# Mutating a nanobody against a Streptomyces DUF5133 protein

Target, a DUF5133 domain-containing protein from Streptomyces: MLMPDTSVITRLIARYRAQEHYVLAAPHDDSARRRFEDTAYTLCVLMCERTARDALLAAETYVGRRIRSAAPAVGEGAASGGR

Starting nanobody: QVQLQESGGGLVQAGGSLRLSCTTSGFTSDIIEKSWFRQAPGEEREFVGAIFRAGDVTYYADSVKGRFTISRDNAKNTFYLQMNSLKTEDTAVYYCAAKRSGRVRGLAARNFDYWGQGTQVTVSS

Modelled complex:
Amino acid sequence: MLMPDTSVITRLIARYRAQEHYVLAAPHDDSARRRFEDTAYTLCVLMCERTARDALLAAETYVGRRIRSAAPAVGEGAASGGR
Amino acid sequence: QVQLQESGGGLVQAGGSLRLSCTTSGFTSDIIEKSWFRQAPGEEREFVGAIFRAGDVTYYADSVKGRFTISRDNAKNTFYLQMNSLKTEDTAVYYCAAKRSGRVRGLAARNFDYWGQGTQVTVSS
Repeated sequence: MLMPDTSVITRLIARYRAQEHYVLAAPHDDSARRRFEDTAYTLCVLMCERTARDALLAAETYVGRRIRSAAPAVGEGAASGGR
Repeated sequence: QVQLQESGGGLVQAGGSLRLSCTTSGFTSDIIEKSWFRQAPGEEREFVGAIFRAGDVTYYADSVKGRFTISRDNAKNTFYLQMNSLKTEDTAVYYCAAKRSGRVRGLAARNFDYWGQGTQVTVSS
């Protein structure tokens, strides 16, 4: 498993979600779709996942695990959110 | 087709610095990842670092993190490996490599489509 900086992964997650939102609103903008695919590819490589969905989930878990390690007593009963 | 050519290798003292260049030509618009690898005698090619098309994100092997930096100059179709604080264990043939979009994950050498011919870097103590 690669060990990328959490600040890099956090920024990529935010970029992915913003680009996804834009592409859904502007489906014929080929340049925007390419930039979105580039972001998805980068997450796939860094998270060692084959699909963008699995990569995003792994990225969120990766960042969340580091946050939970800093505050381990909170949130143990939280239901898993589908995304 | 894509062609890659390294330059800038040579002999350098430990603690010194060296910058490698990789010039790309051909149909480069769909290159999604550019990387540096190295190979010491009797060893397999080892990943050094990568630069991604998305937002100039970089990633480095632990052995070089903090000492090596990858950058690019799109106007010159060139990307670079700046190597600082060189150690004798950095001695190797350095290769640049490129991957087209549509390939899935992996930083292993087998995942890269195009390769340069290599440039020797020798770090003397």

The nanobody begins on a helical stretch of the target bearing D38, Y41, T42, C44, V45 and L46, and also reaches L2, M3 and P4 in the target's N-terminal loop. Residues are numbered sequentially along each chain, not by an antibody scheme, and every mutation is in the binder. All structures and outcomes here are predictions about the interface, and none has been tested by experiment.

## Trial 1

What does G55Q/Y59W, in CDR2, do to the starting design?

Result: Computed binding goes down sharply. Y59 originally rests against target L2, P4 and L46 and hydrogen-bonds to the M3 backbone, while G55 only grazes target R15. The mutant cannot be placed reliably on the target. Tryptophan may be too bulky, or glycine's flexibility may matter, but the pair does not separate these possibilities. Both mutations are dropped.

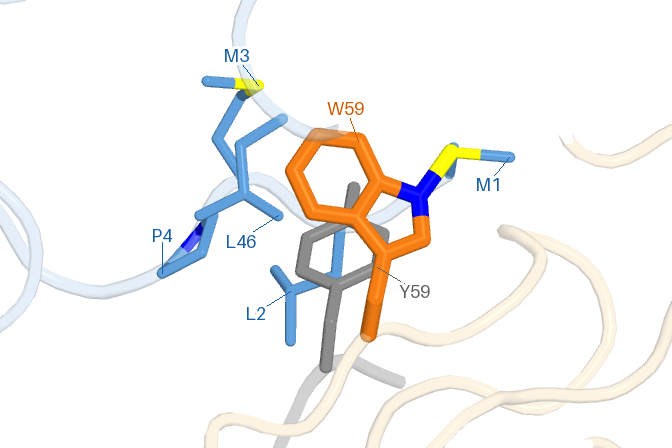
Y59W beside target L2, M3, P4 and L46, with the old side chain gray, the new one orange and target residues blue. Each close-up shows one of several predicted models, with close polar atoms joined by dashes; a bond that most other predictions lack is treated as absent in the text.

## Trial 2

How does F52S, in CDR2, compare with the start?

Result: The predicted effect is strongly negative. F52 lies across target Y41, T42, V45 and L46, and with serine no dependable binding pose emerges. A small hydroxyl group probably cannot cover this largely nonpolar patch as an aromatic ring does. F52 stays.

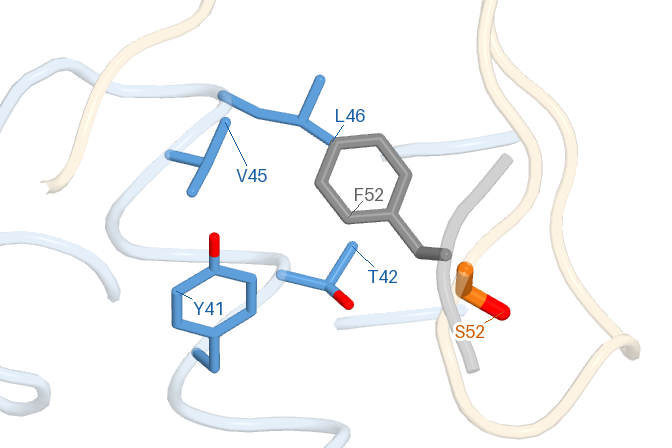
F52S with target Y41, T42, V45 and L46.

## Trial 3

What happens with G102R/R105P, both in CDR3?

Result: Computed binding goes up. G102 has no stable partner, whereas R102 forms a salt bridge with target E37. P105 keeps the old arginine's contacts with target C44 and V45 and adds Y41. Charge pairing and compact nonpolar packing could each help, though this trial cannot divide the credit. The double mutant becomes the best design so far.

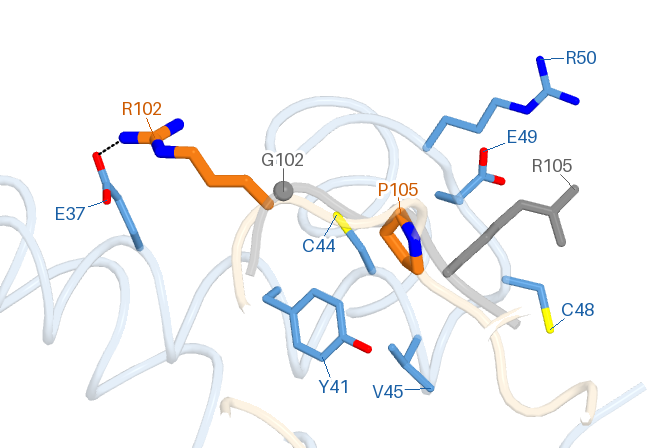
G102R/R105P with target residues including E37, Y41, C44 and V45.

## Trial 4

With G102R/R105P in place, what is the effect of R53Y in CDR2?

Result: There is a large drop in computed binding. R53 makes a salt bridge with target D38; tyrosine still touches that aspartate but has no positive charge to offer. Charge therefore seems to matter more here than contact alone, and R53 is kept.

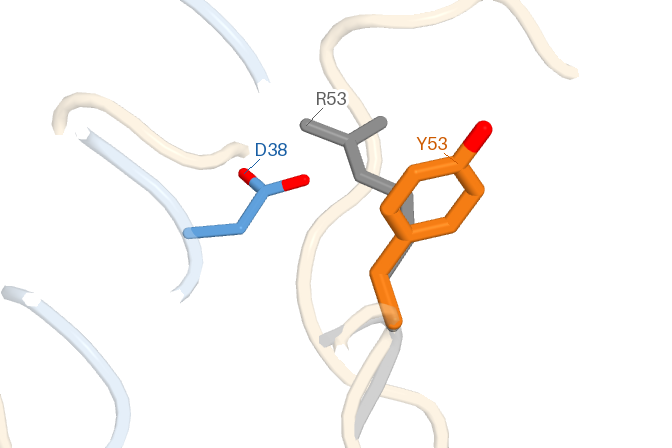
R53Y next to target D38.

## Trial 5

How does the design respond to E33S/R103T, spanning CDR1 and CDR3?

Result: Computed binding goes far down. E33 hydrogen-bonds to target Y41, but the shorter serine finds no lasting contact. Binder F52 also loses its packing against Y41, and K99 its hydrogen bond to it. T103 gains a backbone hydrogen bond to Y41, which R103 only brushed, but that does not compensate. Disruption around this tyrosine is a plausible cause, and neither mutation is retained.

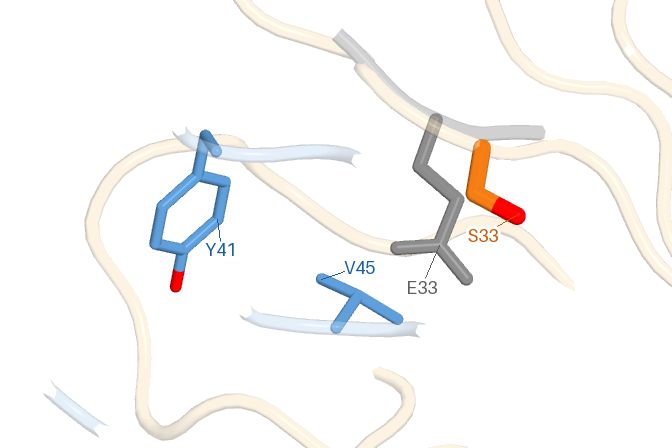
E33S with target Y41 and V45.

## Trial 6

What follows from I32L/F52L, which places leucines in CDR1 and CDR2?

Result: The predicted effect is heavily negative. I32 had been touching target D38 and Y41, and F52 the patch from Y41 to L46; the mutant has no trustworthy pose. Both replacements are hydrophobic, so shape or size probably matters at one position at least. The pair is discarded.

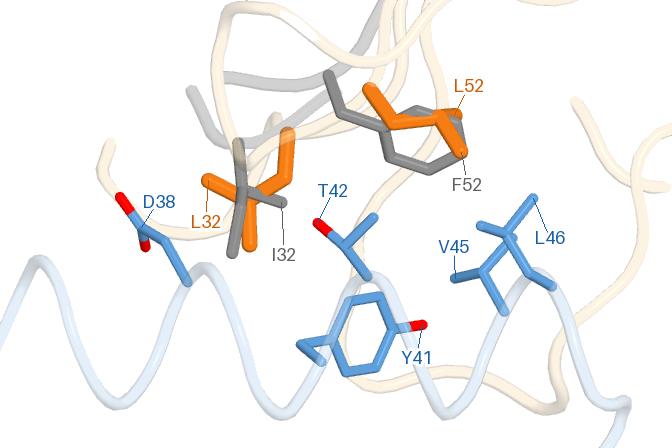
I32L/F52L with target D38, Y41, T42, V45 and L46.

## Trial 7

Which way does G106S/A108R, in CDR3, move computed binding?

Result: It goes up. Like the glycine before it, S106 only skims target Y41 and V45, and position 108 has no consistent target contact as either alanine or arginine. The contacts do not explain the gain. Both mutations join G102R/R105P in the best design so far.

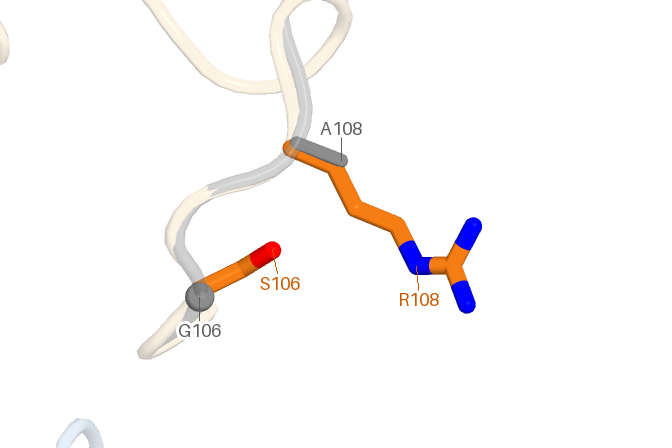
G106S/A108R, with no target residue near enough to be drawn.

## Trial 8

What does E33Y do on its own?

Result: Computed binding falls steeply. The new ring lies against target Y41 and V45, but the glutamate's hydrogen bond to Y41 is gone. As in trial 5, binder F52 stops packing against Y41 and K99 stops hydrogen-bonding to it. This suggests that E33 helps organize its neighbors around the target tyrosine. E33 remains.

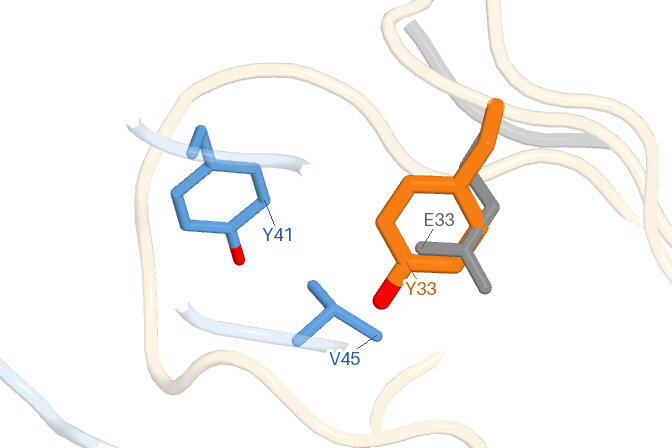
E33Y beside target Y41 and V45.

## Trial 9

What if P105R restores the starting residue at this CDR3 position?

Result: The predicted effect is large and negative. Arginine touches target Y41 and C44 and hydrogen-bonds to the R50 backbone, but gives up proline's contact with V45. Binder K99 also loses its packing against Y41. This isolates a contribution from proline in the current design, perhaps through its fit or its stiffening of the loop. P105 is kept.

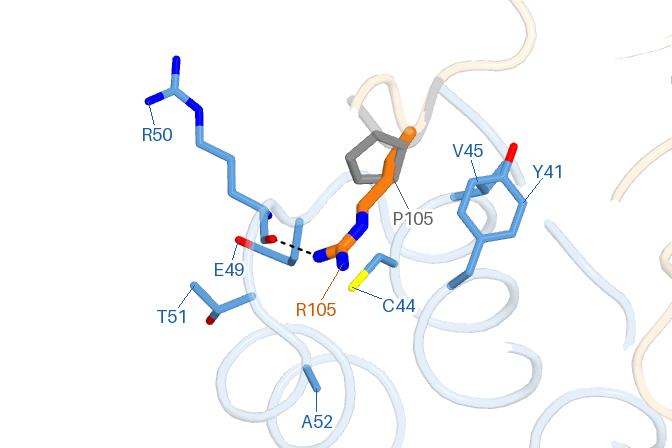
P105R with target residues including Y41, C44, V45 and R50.

## Trial 10

How does E33N/R102Y, which makes two charged residues neutral, fare?

Result: Computed binding goes down by a wide margin. N33 preserves a hydrogen bond to target Y41. Y102 contacts target E37, D38 and Y41 and hydrogen-bonds to D38, but lacks the salt bridges that R102 now makes with E37 and D38. Lost charge pairing is a likely cause, although E33N may share the blame. Neither is carried forward.

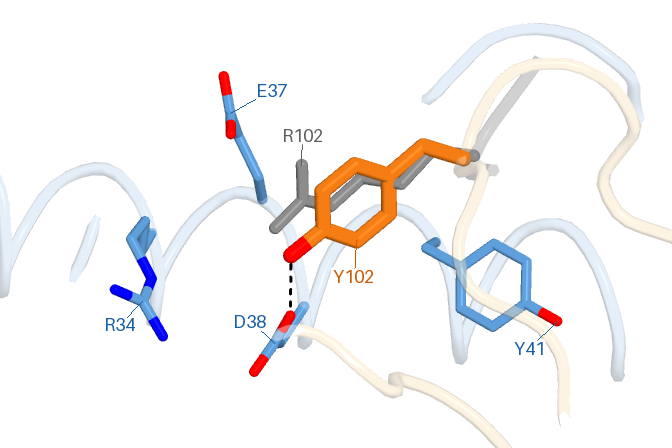
R102Y with target R34, E37, D38 and Y41.

## Trial 11

What comes of adding aromatic rings with I32Y/S106W?

Result: A strongly negative predicted effect. Y32 meets target Y41 as isoleucine did, and W106 reaches target C48, where serine made only glancing contacts with Y41 and V45. Meanwhile binder R102 loses its packing against target E37 and its salt bridge to D38. The added bulk may shift the loops. The best design so far is unchanged.

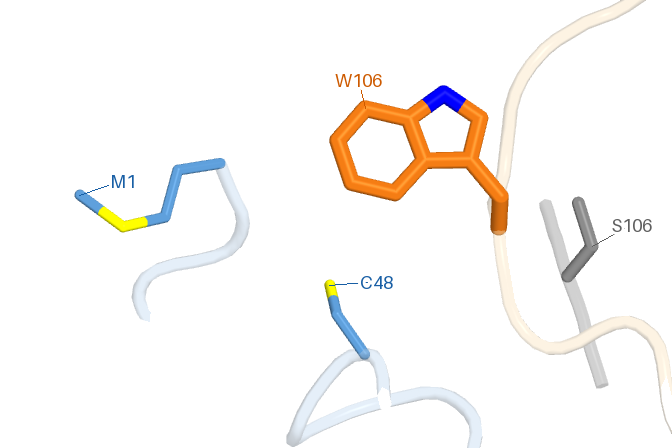
S106W with target M1 and C48.

## Trial 12

Where does I32Q/Y59V, in CDR1 and CDR2, leave the design?

Result: Computed binding goes down markedly. Q32 still touches target Y41. V59 retains target L2 and L46 but loses the tyrosine's contact with P4 and its hydrogen bond to the M3 backbone. Binder R102 also lets go of target E37. Valine may be too short to span the target loop, though its effect is not isolated. Both mutations are set aside.

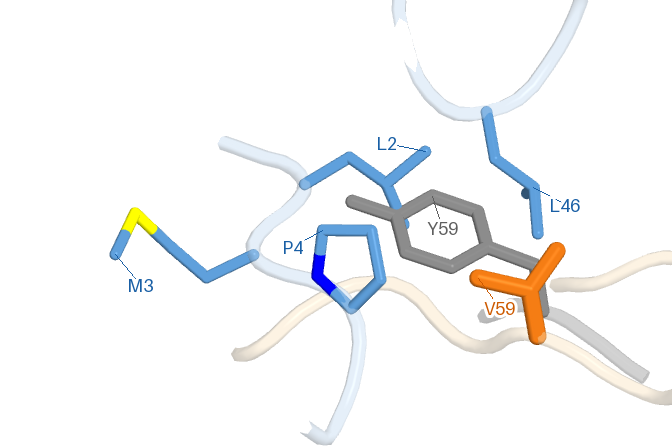
Y59V with target L2, M3, P4 and L46.

## Trial 13

What is the effect of P105G?

Result: The predicted effect is negative. Proline's packing against target Y41, C44 and V45 shrinks to a faint touch on V45. Neighboring binder V104 picks up Y41 and C44, which may explain why glycine costs less than arginine does. Proline stays.

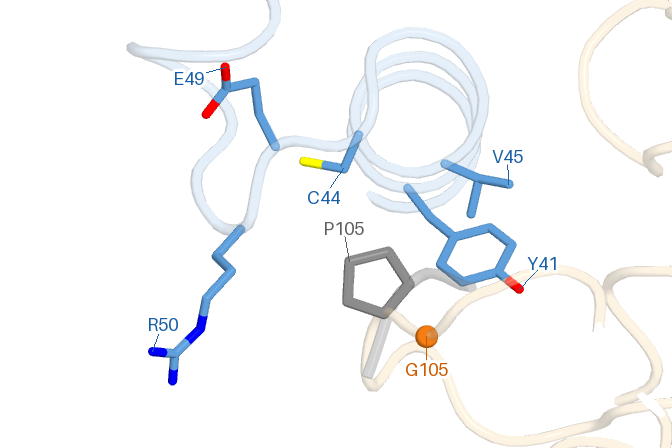
P105G with target residues including Y41, C44 and V45.

## Trial 14

How does V57S, in CDR2, compare with the best design so far?

Result: The predicted effect is positive. Valine touches target L12 and T42, while serine keeps only L12. Elsewhere, binder R102 gains a hydrogen bond to the backbone of target R34, and Y59 loses its bond to target M3. A smaller, polar residue may let the nanobody settle differently, but the contacts give no clear explanation. V57S is carried forward.

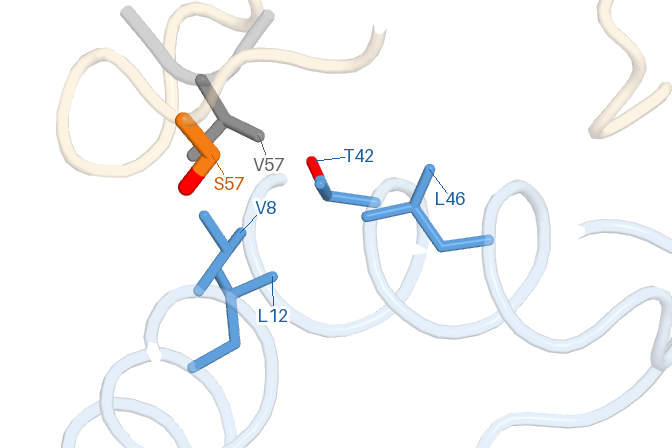
V57S with target V8, L12, T42 and L46.

## Trial 15

What happens when R53N/S101K moves a positive charge from CDR2 to CDR3?

Result: Computed binding drops a long way. N53 hardly reaches target D38, while K101, replacing a serine that scarcely met the target, takes over the salt bridge and leans on Y41. Target Y41 loses its hydrogen bond with E33 and its contact with F52. It appears to matter where the charge comes from. The pair is not kept.

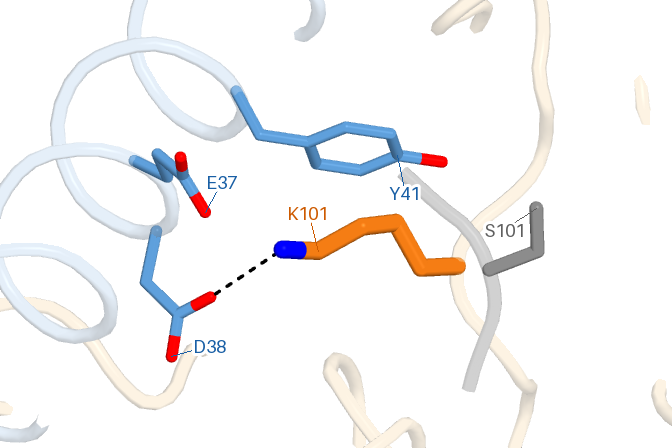
S101K with target E37, D38 and Y41.

## Trial 16

What does S57F do?

Result: Computed binding goes down. Serine touches target L12, whereas phenylalanine spreads over V8, R11 and L12, and binder Y59 regains its hydrogen bond to target M3. Broader contact is not rewarded here. With serine ahead of both valine and phenylalanine, this position seems to suit a small, polar side chain. S57 stays.

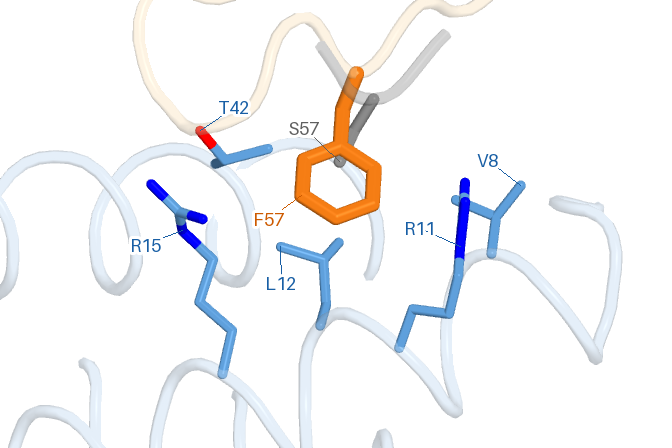
S57F with target residues including V8, R11 and L12.

## The best design

The overall best carries V57S/G102R/R105P/G106S/A108R. Its computed binding is far above that of the start, and its interface is predicted with confidence.

Final sequence: QVQLQESGGGLVQAGGSLRLSCTTSGFTSDIIEKSWFRQAPGEEREFVGAIFRAGDSTYYADSVKGRFTISRDNAKNTFYLQMNSLKTEDTAVYYCAAKRSRRVPSLRARNFDYWGQGTQVTVSS

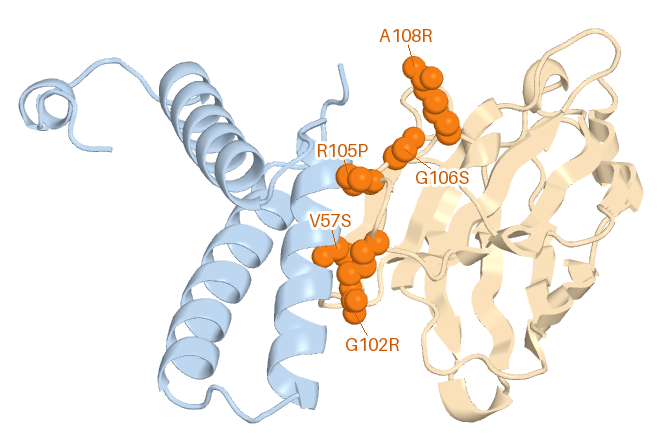
The whole final complex, with the target pale blue, the binder pale orange and side chains that differ from the start as orange spheres.

## What this target wants from a binder

The predictions favor a binder that surrounds target Y41, with hydrogen bonds from E33 and K99 and packing from I32, F52, K99, R102 and P105. The adjoining, largely nonpolar surface suits an aromatic ring at binder position 52 and proline at 105. Binder Y59 and L107 extend this packing to the target's N-terminal loop, although Y59 is changed only in pairs, and L107 and K99 are never varied.

At the target's acidic E37 and D38, the predictions favor positive charge, supplied by arginines at binder positions 53 and 102. Near target L12, they favor a small serine at position 57. Binder S106 and R108 are favored together, for reasons the contacts do not reveal.

The models argue against shrinking F52, replacing P105, neutralizing the interface arginines, or placing a bulky ring at binder position 33 or 57. In these trials, new contacts do not make up in computed binding for disturbing the packing around target Y41 or the salt bridges beside it.